# Side-chain swaps in a minibinder against an Asanoa anti-anti-sigma factor

The site on this anti-anti-sigma factor from Asanoa posed a mixed chemical problem. Its helices presented a largely nonpolar surface bordered by charged side chains, so a binder had to cover the greasy middle while accommodating the charges around it.

Target sequence: MGTVLVTERDQLGVVVVEVRGDVGATDAADLRAALVRAIRHTDSTQVIVDLRGAGHIEPEGIGAVVAGADVASDSGISMTVREAAPDVAEQLLVAGLPRAQVSPAARV

Starting minibinder, 81 residues: PSPRQRELRRKIAAAETANERLRYEKQLLDAQEAETSDLEELAETRADLRFIRPQMRYVKREYAELGRELAALGLPPPPDA

Modelled complex:
């Protein structure tokens, strides 16, 4: 299964990395690269990982997201995961992503 | 890309376990750091190296934990464990 990683900048200048489909073991390298670029190129103190369209994520992908949040924090950037399905959100929390950085469907 | 980098890309593609693949990916990044003259690419490579190390630690821990769970069920560990 391939993964579509779409990088967009929202109206507030926040880089959004959108994951579509499953993230298999080989797709995790592409996810890591996208997160690296997002952190280096965001115009704000926030990067968003949007998982609305994401399917199953292998441990390599979960590890990339958690590593990304840590690296972003060291650079003064908050990496927030939104729209994760319940099982993916649980995987991220167990992997060590702070609960404050994992959002289901957001209120405005 | 150097012959070393091309060989590492082939090993990444042929890798059979997550830990083996990540180990070769890190070696590729190390080679790129040593060989790249473009300052923007060097900065990106160094950023990627900061990511891959904690990613590798997580993956090793996750597969080790799975191996313990399988052993509790009397089953063999996964290839990475």
């Amino acid at each position: 299964m391939g993964t579509v990683l779409v990088t967009e900048r929202d109206q507030l200048g926040v880089v959004v990395v959108e994951v579509r489909g499953d993230v298999g073991a080989t797709d995790a390298a592409d996810l890591r690269a996208a997160l690296v670029r997002a952190i280096r190129h965001t115009d704000s103190t926030q990067v968003i990982v949007d998982l609305r369209g994401a399917g199953h994520i292998e441990p390599e992908g979960i590890g990339a997201v958690v590593a990304g949040a840590d690296v972003a924090s060291d650079s003064g950037i908050s990496m927030t995961v939104r729209e994760a399905a319940p099982d993916v959100a649980e995987q991220l929390l167990v992997a060590g992503l702070p609960r404050a950085q994992v959002s289901p469907a957001a209120r405005v | 890309p150097s012959p070393r980098q091309r060989e590492l890309r082939r090993k990444i593609a042929a890798a059979e376990t997550a830990n083996e693949r990540l180990r070769y990916e890190k070696q590729l990044l190390d080679a790129q750091e040593a060989e790249t003259s473009d300052l923007e690419e060097l900065a990106e490579t160094r950023a990627d190296l900061r990511f891959i190390r904690p990613q590798m630690r997580y993956v090793k821990r996750e597969y080790a934990e799975l191996g313990r769970e399988l052993a509790a069920l009397g089953l063999p560990p996964p290839p990475d464990a």

All structures and outcomes here came from computer prediction, and none was measured at the bench.

In the starting design, helix 3 of the binder made most of the contacts, with Phe51 against the nonpolar patch. Binder Asp48, along with Glu25 from helix 2, formed salt bridges to target Arg32. Each trial made a swap in the best design so far, called the current lead, and was compared with it.

## Trial 1: F51V

F51V made the starting design far less likely to bind, by the model. Phe51 had touched target Arg32, Leu35, Val36, Ile39, Ala67, Gly68 and Val71, whereas the valine variant could not be placed reliably. In this background, the smaller side chain probably left too much of the patch uncovered.

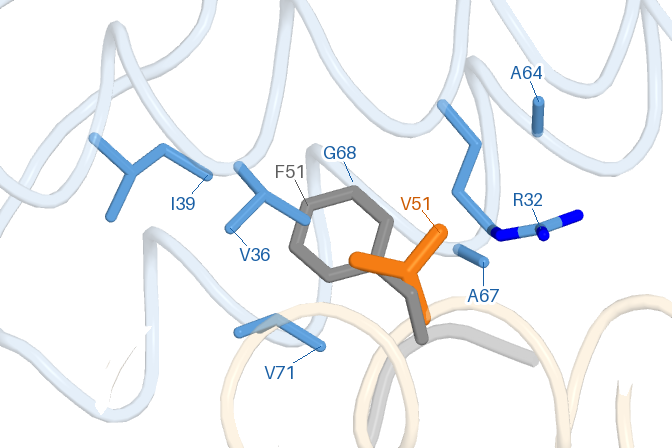
F51V overlaid on the earlier pose, with the old side chain gray, the new one orange, and target residues including Val36, Ile39 and Val71 blue. In every panel, a dashed line is a polar contact in that particular model; a bond that most other predictions lack is treated as absent in the text.

## Trial 2: F51I

With F51I, predicted binding became much less likely. No dependable complex emerged. Isoleucine is nonpolar, but its shorter, branched shape may not have replaced the ring's reach across this patch.

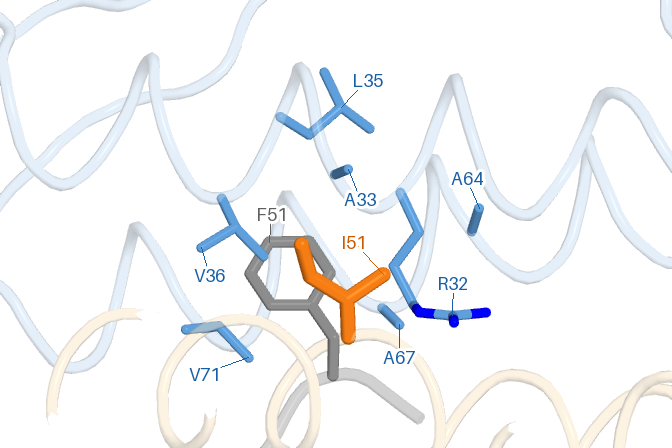
F51I overlaid on the earlier pose, near target Leu35, Val36 and Val71.

## Trial 3: R50K

R50K left the modelled chance of binding about the same, and was not kept. Arg50, on binder helix 3, had only grazed target Val71 and Ser75, and lysine grazed Val71. Exchanging one long, positive side chain for another apparently mattered little at so loose a contact.

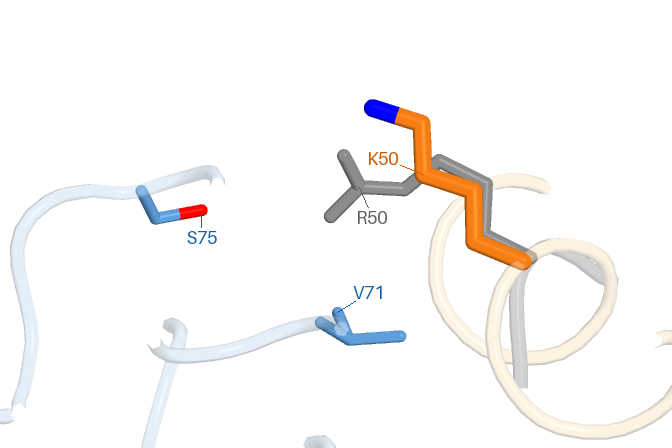
R50K beside target Val71 and Ser75.

## Trial 4: L29K

The model rated L29K far less likely to bind. Leu29, on binder helix 2, had no consistent target contact, and the variant's placement was uncertain, so contacts did not explain the result. Lysine may have disturbed the binder's own packing.

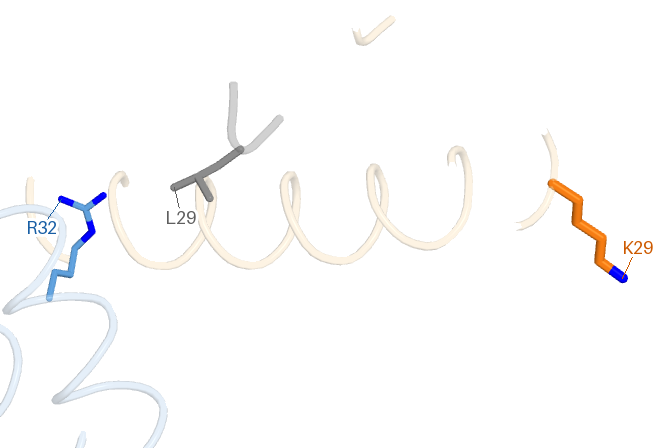
L29K overlaid on the earlier pose, with target Arg32.

## Trial 5: A47L

A47L made the design more likely to bind, by the model, and gave a new current lead. Ala47, on binder helix 3, had just brushed target Val36 and Arg40. Leucine rested against both and reached Ile39 and Val71, while binder Arg50 gained a salt bridge to target Asp74. The larger side chain probably covered nonpolar surface that alanine had left open.

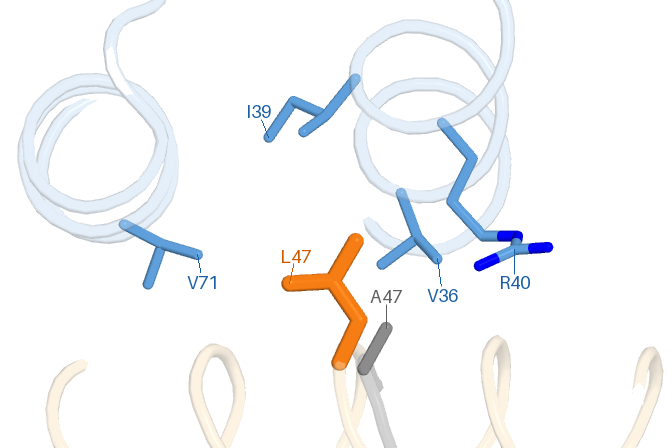
A47L among target Val36, Ile39, Arg40 and Val71.

## Trial 6: A43S

Adding A43S to the current lead sharply lowered the predicted likelihood of binding. Ala43, on binder helix 3, had made only glancing contact with target Arg40, and the serine variant had no trustworthy placement. That contact explained little, though serine's lower preference for helices may have mattered.

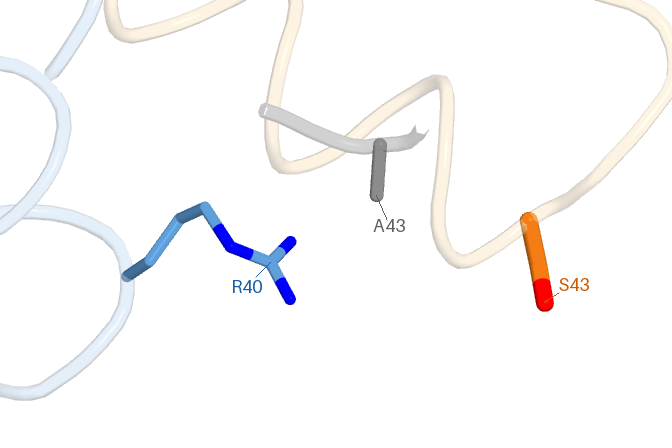
A43S overlaid on the earlier pose, near target Arg40.

## Trial 7: E25G

E25G left the design far less likely to bind in the prediction. Binder Glu25 had paired with target Arg32, and without it the model found no convincing complex. Glycine removes the charge and can loosen a helix, and either effect could have contributed.

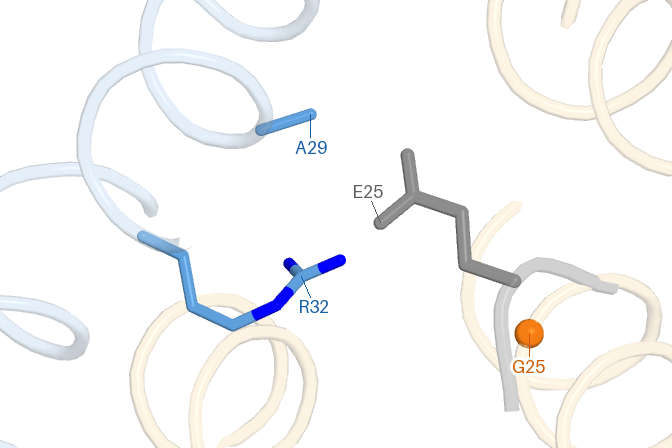
E25G overlaid on the earlier pose, with target Ala29 and Arg32.

## Trial 8: D48Y

By the model, D48Y was less likely to bind than the current lead. Binder Asp48 had formed a salt bridge with target Arg32 and touched Val36. Tyrosine lay against Arg32, Ala33 and Val36 without the bridge, and binder Leu47 lost its contact with target Ile39. The added bulk seemed a poor trade for the charge pair.

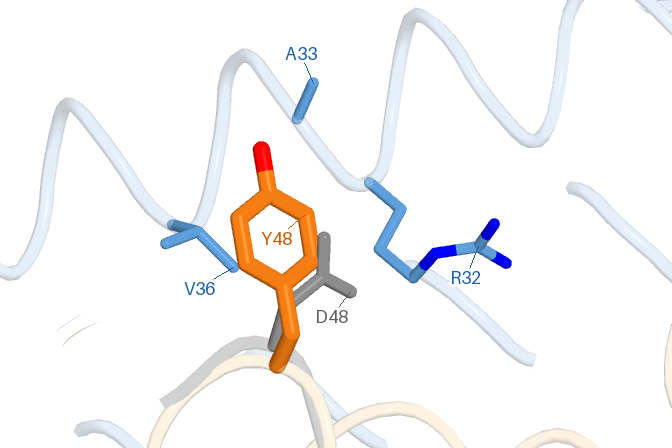
D48Y beside target Arg32, Ala33 and Val36.

## Trial 9: F51Y

F51Y cut the computed chance of binding steeply. Tyrosine kept most of the phenylalanine's contacts and hydrogen-bonded to the backbone of target Ala64, but no longer touched Ile39. Binder Arg50 also lost contact with target Val71. Fitting a hydroxyl into this nonpolar patch may have cost more than the hydrogen bond returned.

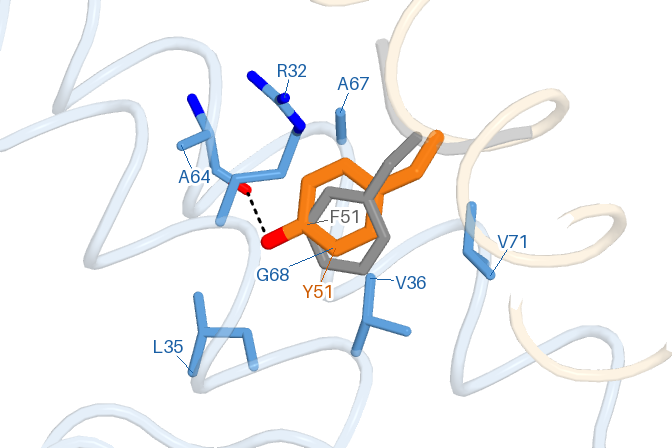
F51Y among target Leu35, Val36, Ala64 and Val71.

## Trial 10: F51Q

The F51Q variant was much less likely to bind, according to the model. The ring's broad contact gave way to an uncertain placement, plausibly because glutamine's polar amide was ill suited to the target's nonpolar surface.

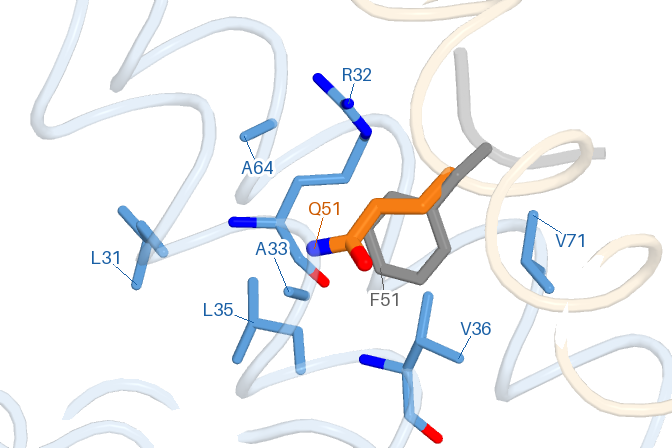
F51Q overlaid on the earlier pose, near target Leu35, Val36 and Val71.

## Trial 11: Y63W

Y63W made predicted binding less likely. In the current lead, Tyr63 on helix 3 touched target Pro59 and hydrogen-bonded to Glu60, whereas tryptophan held no lasting contact. The larger ring lacks tyrosine's hydroxyl and apparently fitted this edge less well.

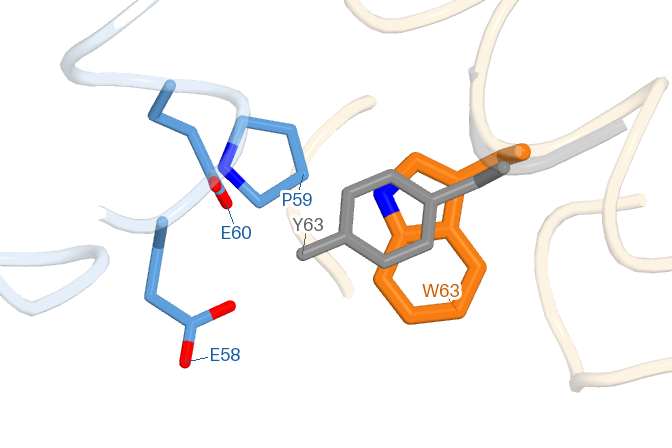
Y63W with target Glu58, Pro59 and Glu60.

## Trial 12: R50Y

After R50Y, the model judged binding far less likely. Binder Arg50 had leaned on target Val71 and formed a salt bridge with Asp74, and the tyrosine variant could not be positioned with confidence. A neutral ring presumably could not stand in for that flexible, positive side chain.

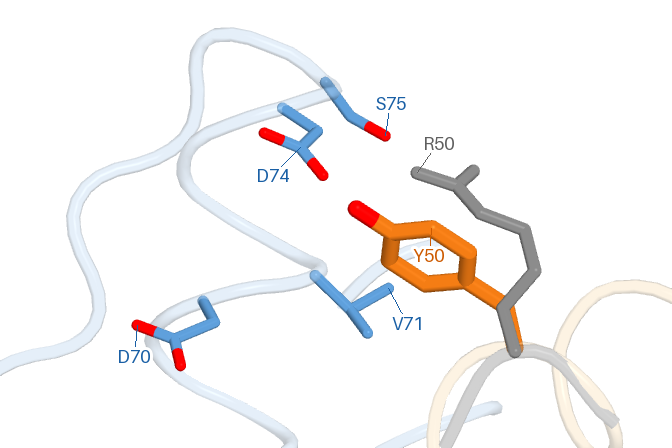
R50Y overlaid on the earlier pose, near target Val71, Asp74 and Ser75.

## Trial 13: R21F

R21F greatly reduced the predicted likelihood of binding. Arg21, on binder helix 2, had only skimmed target Ala25 and Thr26, and the variant yielded no reliable complex. Such light contacts did not account for the drop.

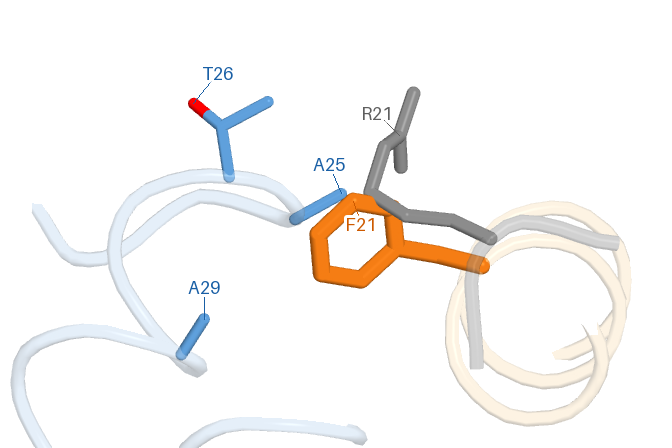
R21F with target Ala25, Thr26 and Ala29.

## Trial 14: F51V

F51V, now made alongside Leu47, was more likely to bind by the model, and this variant became the current lead. Valine kept contact with target Arg32, Ala67, Gly68 and Val71 while giving up Leu35, Val36 and Ile39.

The same swap had fared far worse in trial 1, and the two backgrounds differed only by A47L. Binder Leu47 now covered target Val36 and Ile39, which probably made the large ring unnecessary and let a compact side chain fit beside it.

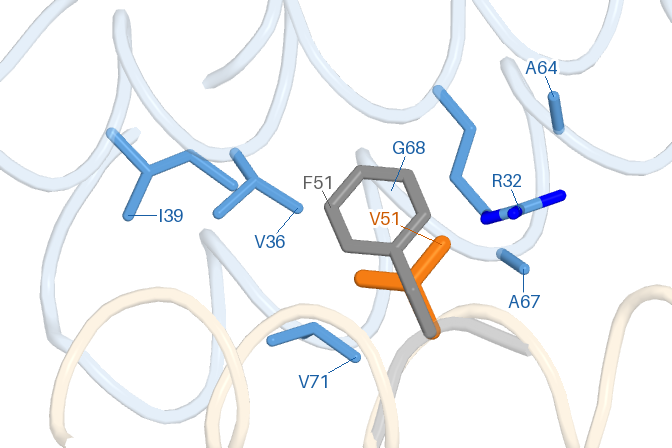
F51V among target Arg32, Val36, Ile39, Ala67, Gly68 and Val71.

## Trial 15: I52Y

I52Y made the new current lead far less likely to bind, as modelled. Ile52, on binder helix 3, had rested against target Arg32, and the tyrosine variant had no clear placement. Its ring may have crowded that arginine and the binder residues paired with it.

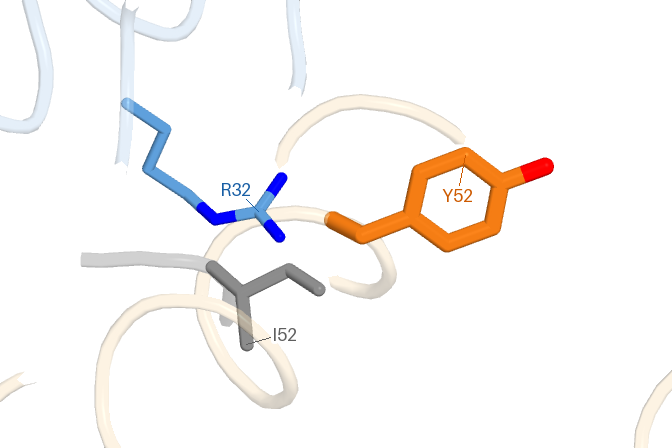
I52Y overlaid on the earlier pose, beside target Arg32.

## Trial 16: E44K

The model put E44K at a much lower chance of binding. Glu44, on binder helix 3, had touched target Arg37 and Arg40, while lysine touched only Arg40. Reversing the charge beside two arginines probably introduced repulsion, even though the glutamate had formed no salt bridge.

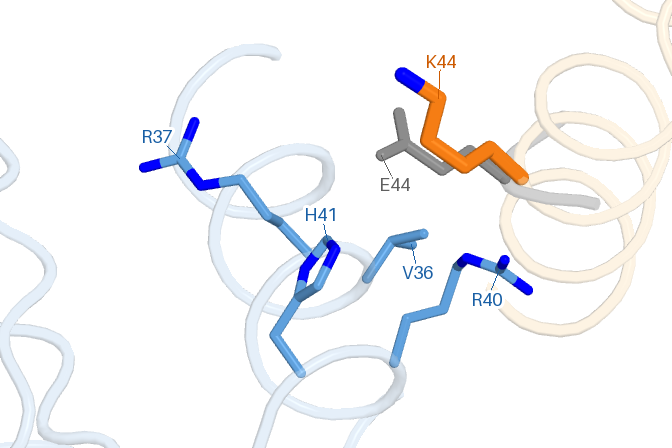
E44K near target Val36, Arg37, Arg40 and His41.

## Trial 17: R50H

With R50H, binding was predicted to be far less likely. Binder Arg50 had still touched target Val71 and paired with Asp74, and the histidine variant gave no dependable complex. Shorter and mostly neutral, histidine probably could not maintain the salt bridge.

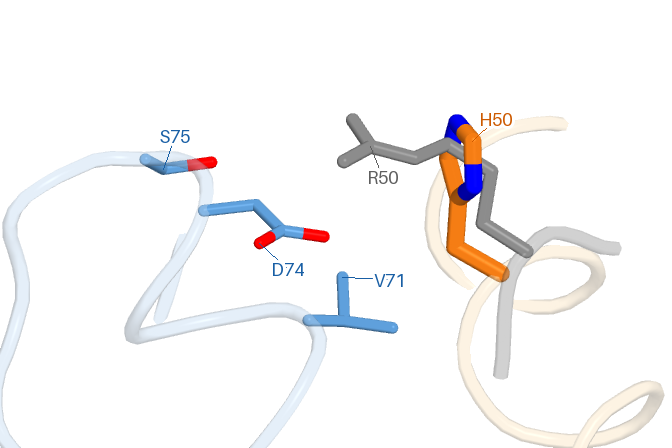
R50H overlaid on the earlier pose, near target Val71, Asp74 and Ser75.

## A47L with F51V, and what the predictions favored

The best design overall carried A47L and F51V. By the model, it was far more likely to bind than the start, and its interface was predicted with confidence.

Final sequence: PSPRQRELRRKIAAAETANERLRYEKQLLDAQEAETSDLEELAETRLDLRVIRPQMRYVKREYAELGRELAALGLPPPPDA

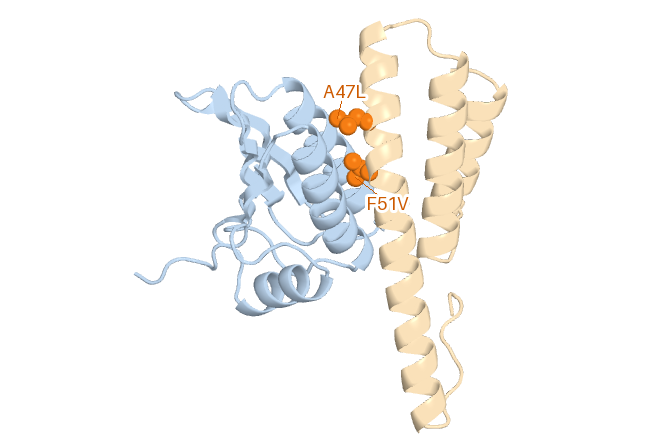
The final complex, with the target pale blue, the binder pale orange, and the side chains changed by A47L and F51V as orange spheres.

The predictions favored nonpolar coverage shared between binder positions 47 and 51, with leucine over target Val36 and Ile39 and valine over Ala67, Gly68 and Val71. Valine was favored only with Leu47 present. Farther along, binder Gln55 hydrogen-bonded to target Arg32 and the Glu60 backbone, and binder Tyr58 lay against target Pro59, Ile62, Gly63 and Ala95, though neither position was varied.

Around this center, the predictions favored complementary charges: acidic binder residues at 25 and 48 for target Arg32, glutamate at 44 near target Arg37 and Arg40, and arginine at 50 for target Asp74. Lysine was tolerated at 50, but was tried only before that salt bridge appeared. At binder position 63, tyrosine was preferred to tryptophan, although its contacts did not persist in the final complex.

The predictions argued against polar groups at binder position 51, a positive charge at 44, glycine at 25, and the aromatic rings tried at 48, 50 and 52. They also favored keeping binder Arg21, Leu29 and Ala43, where swaps were costly despite little or no contact with the target.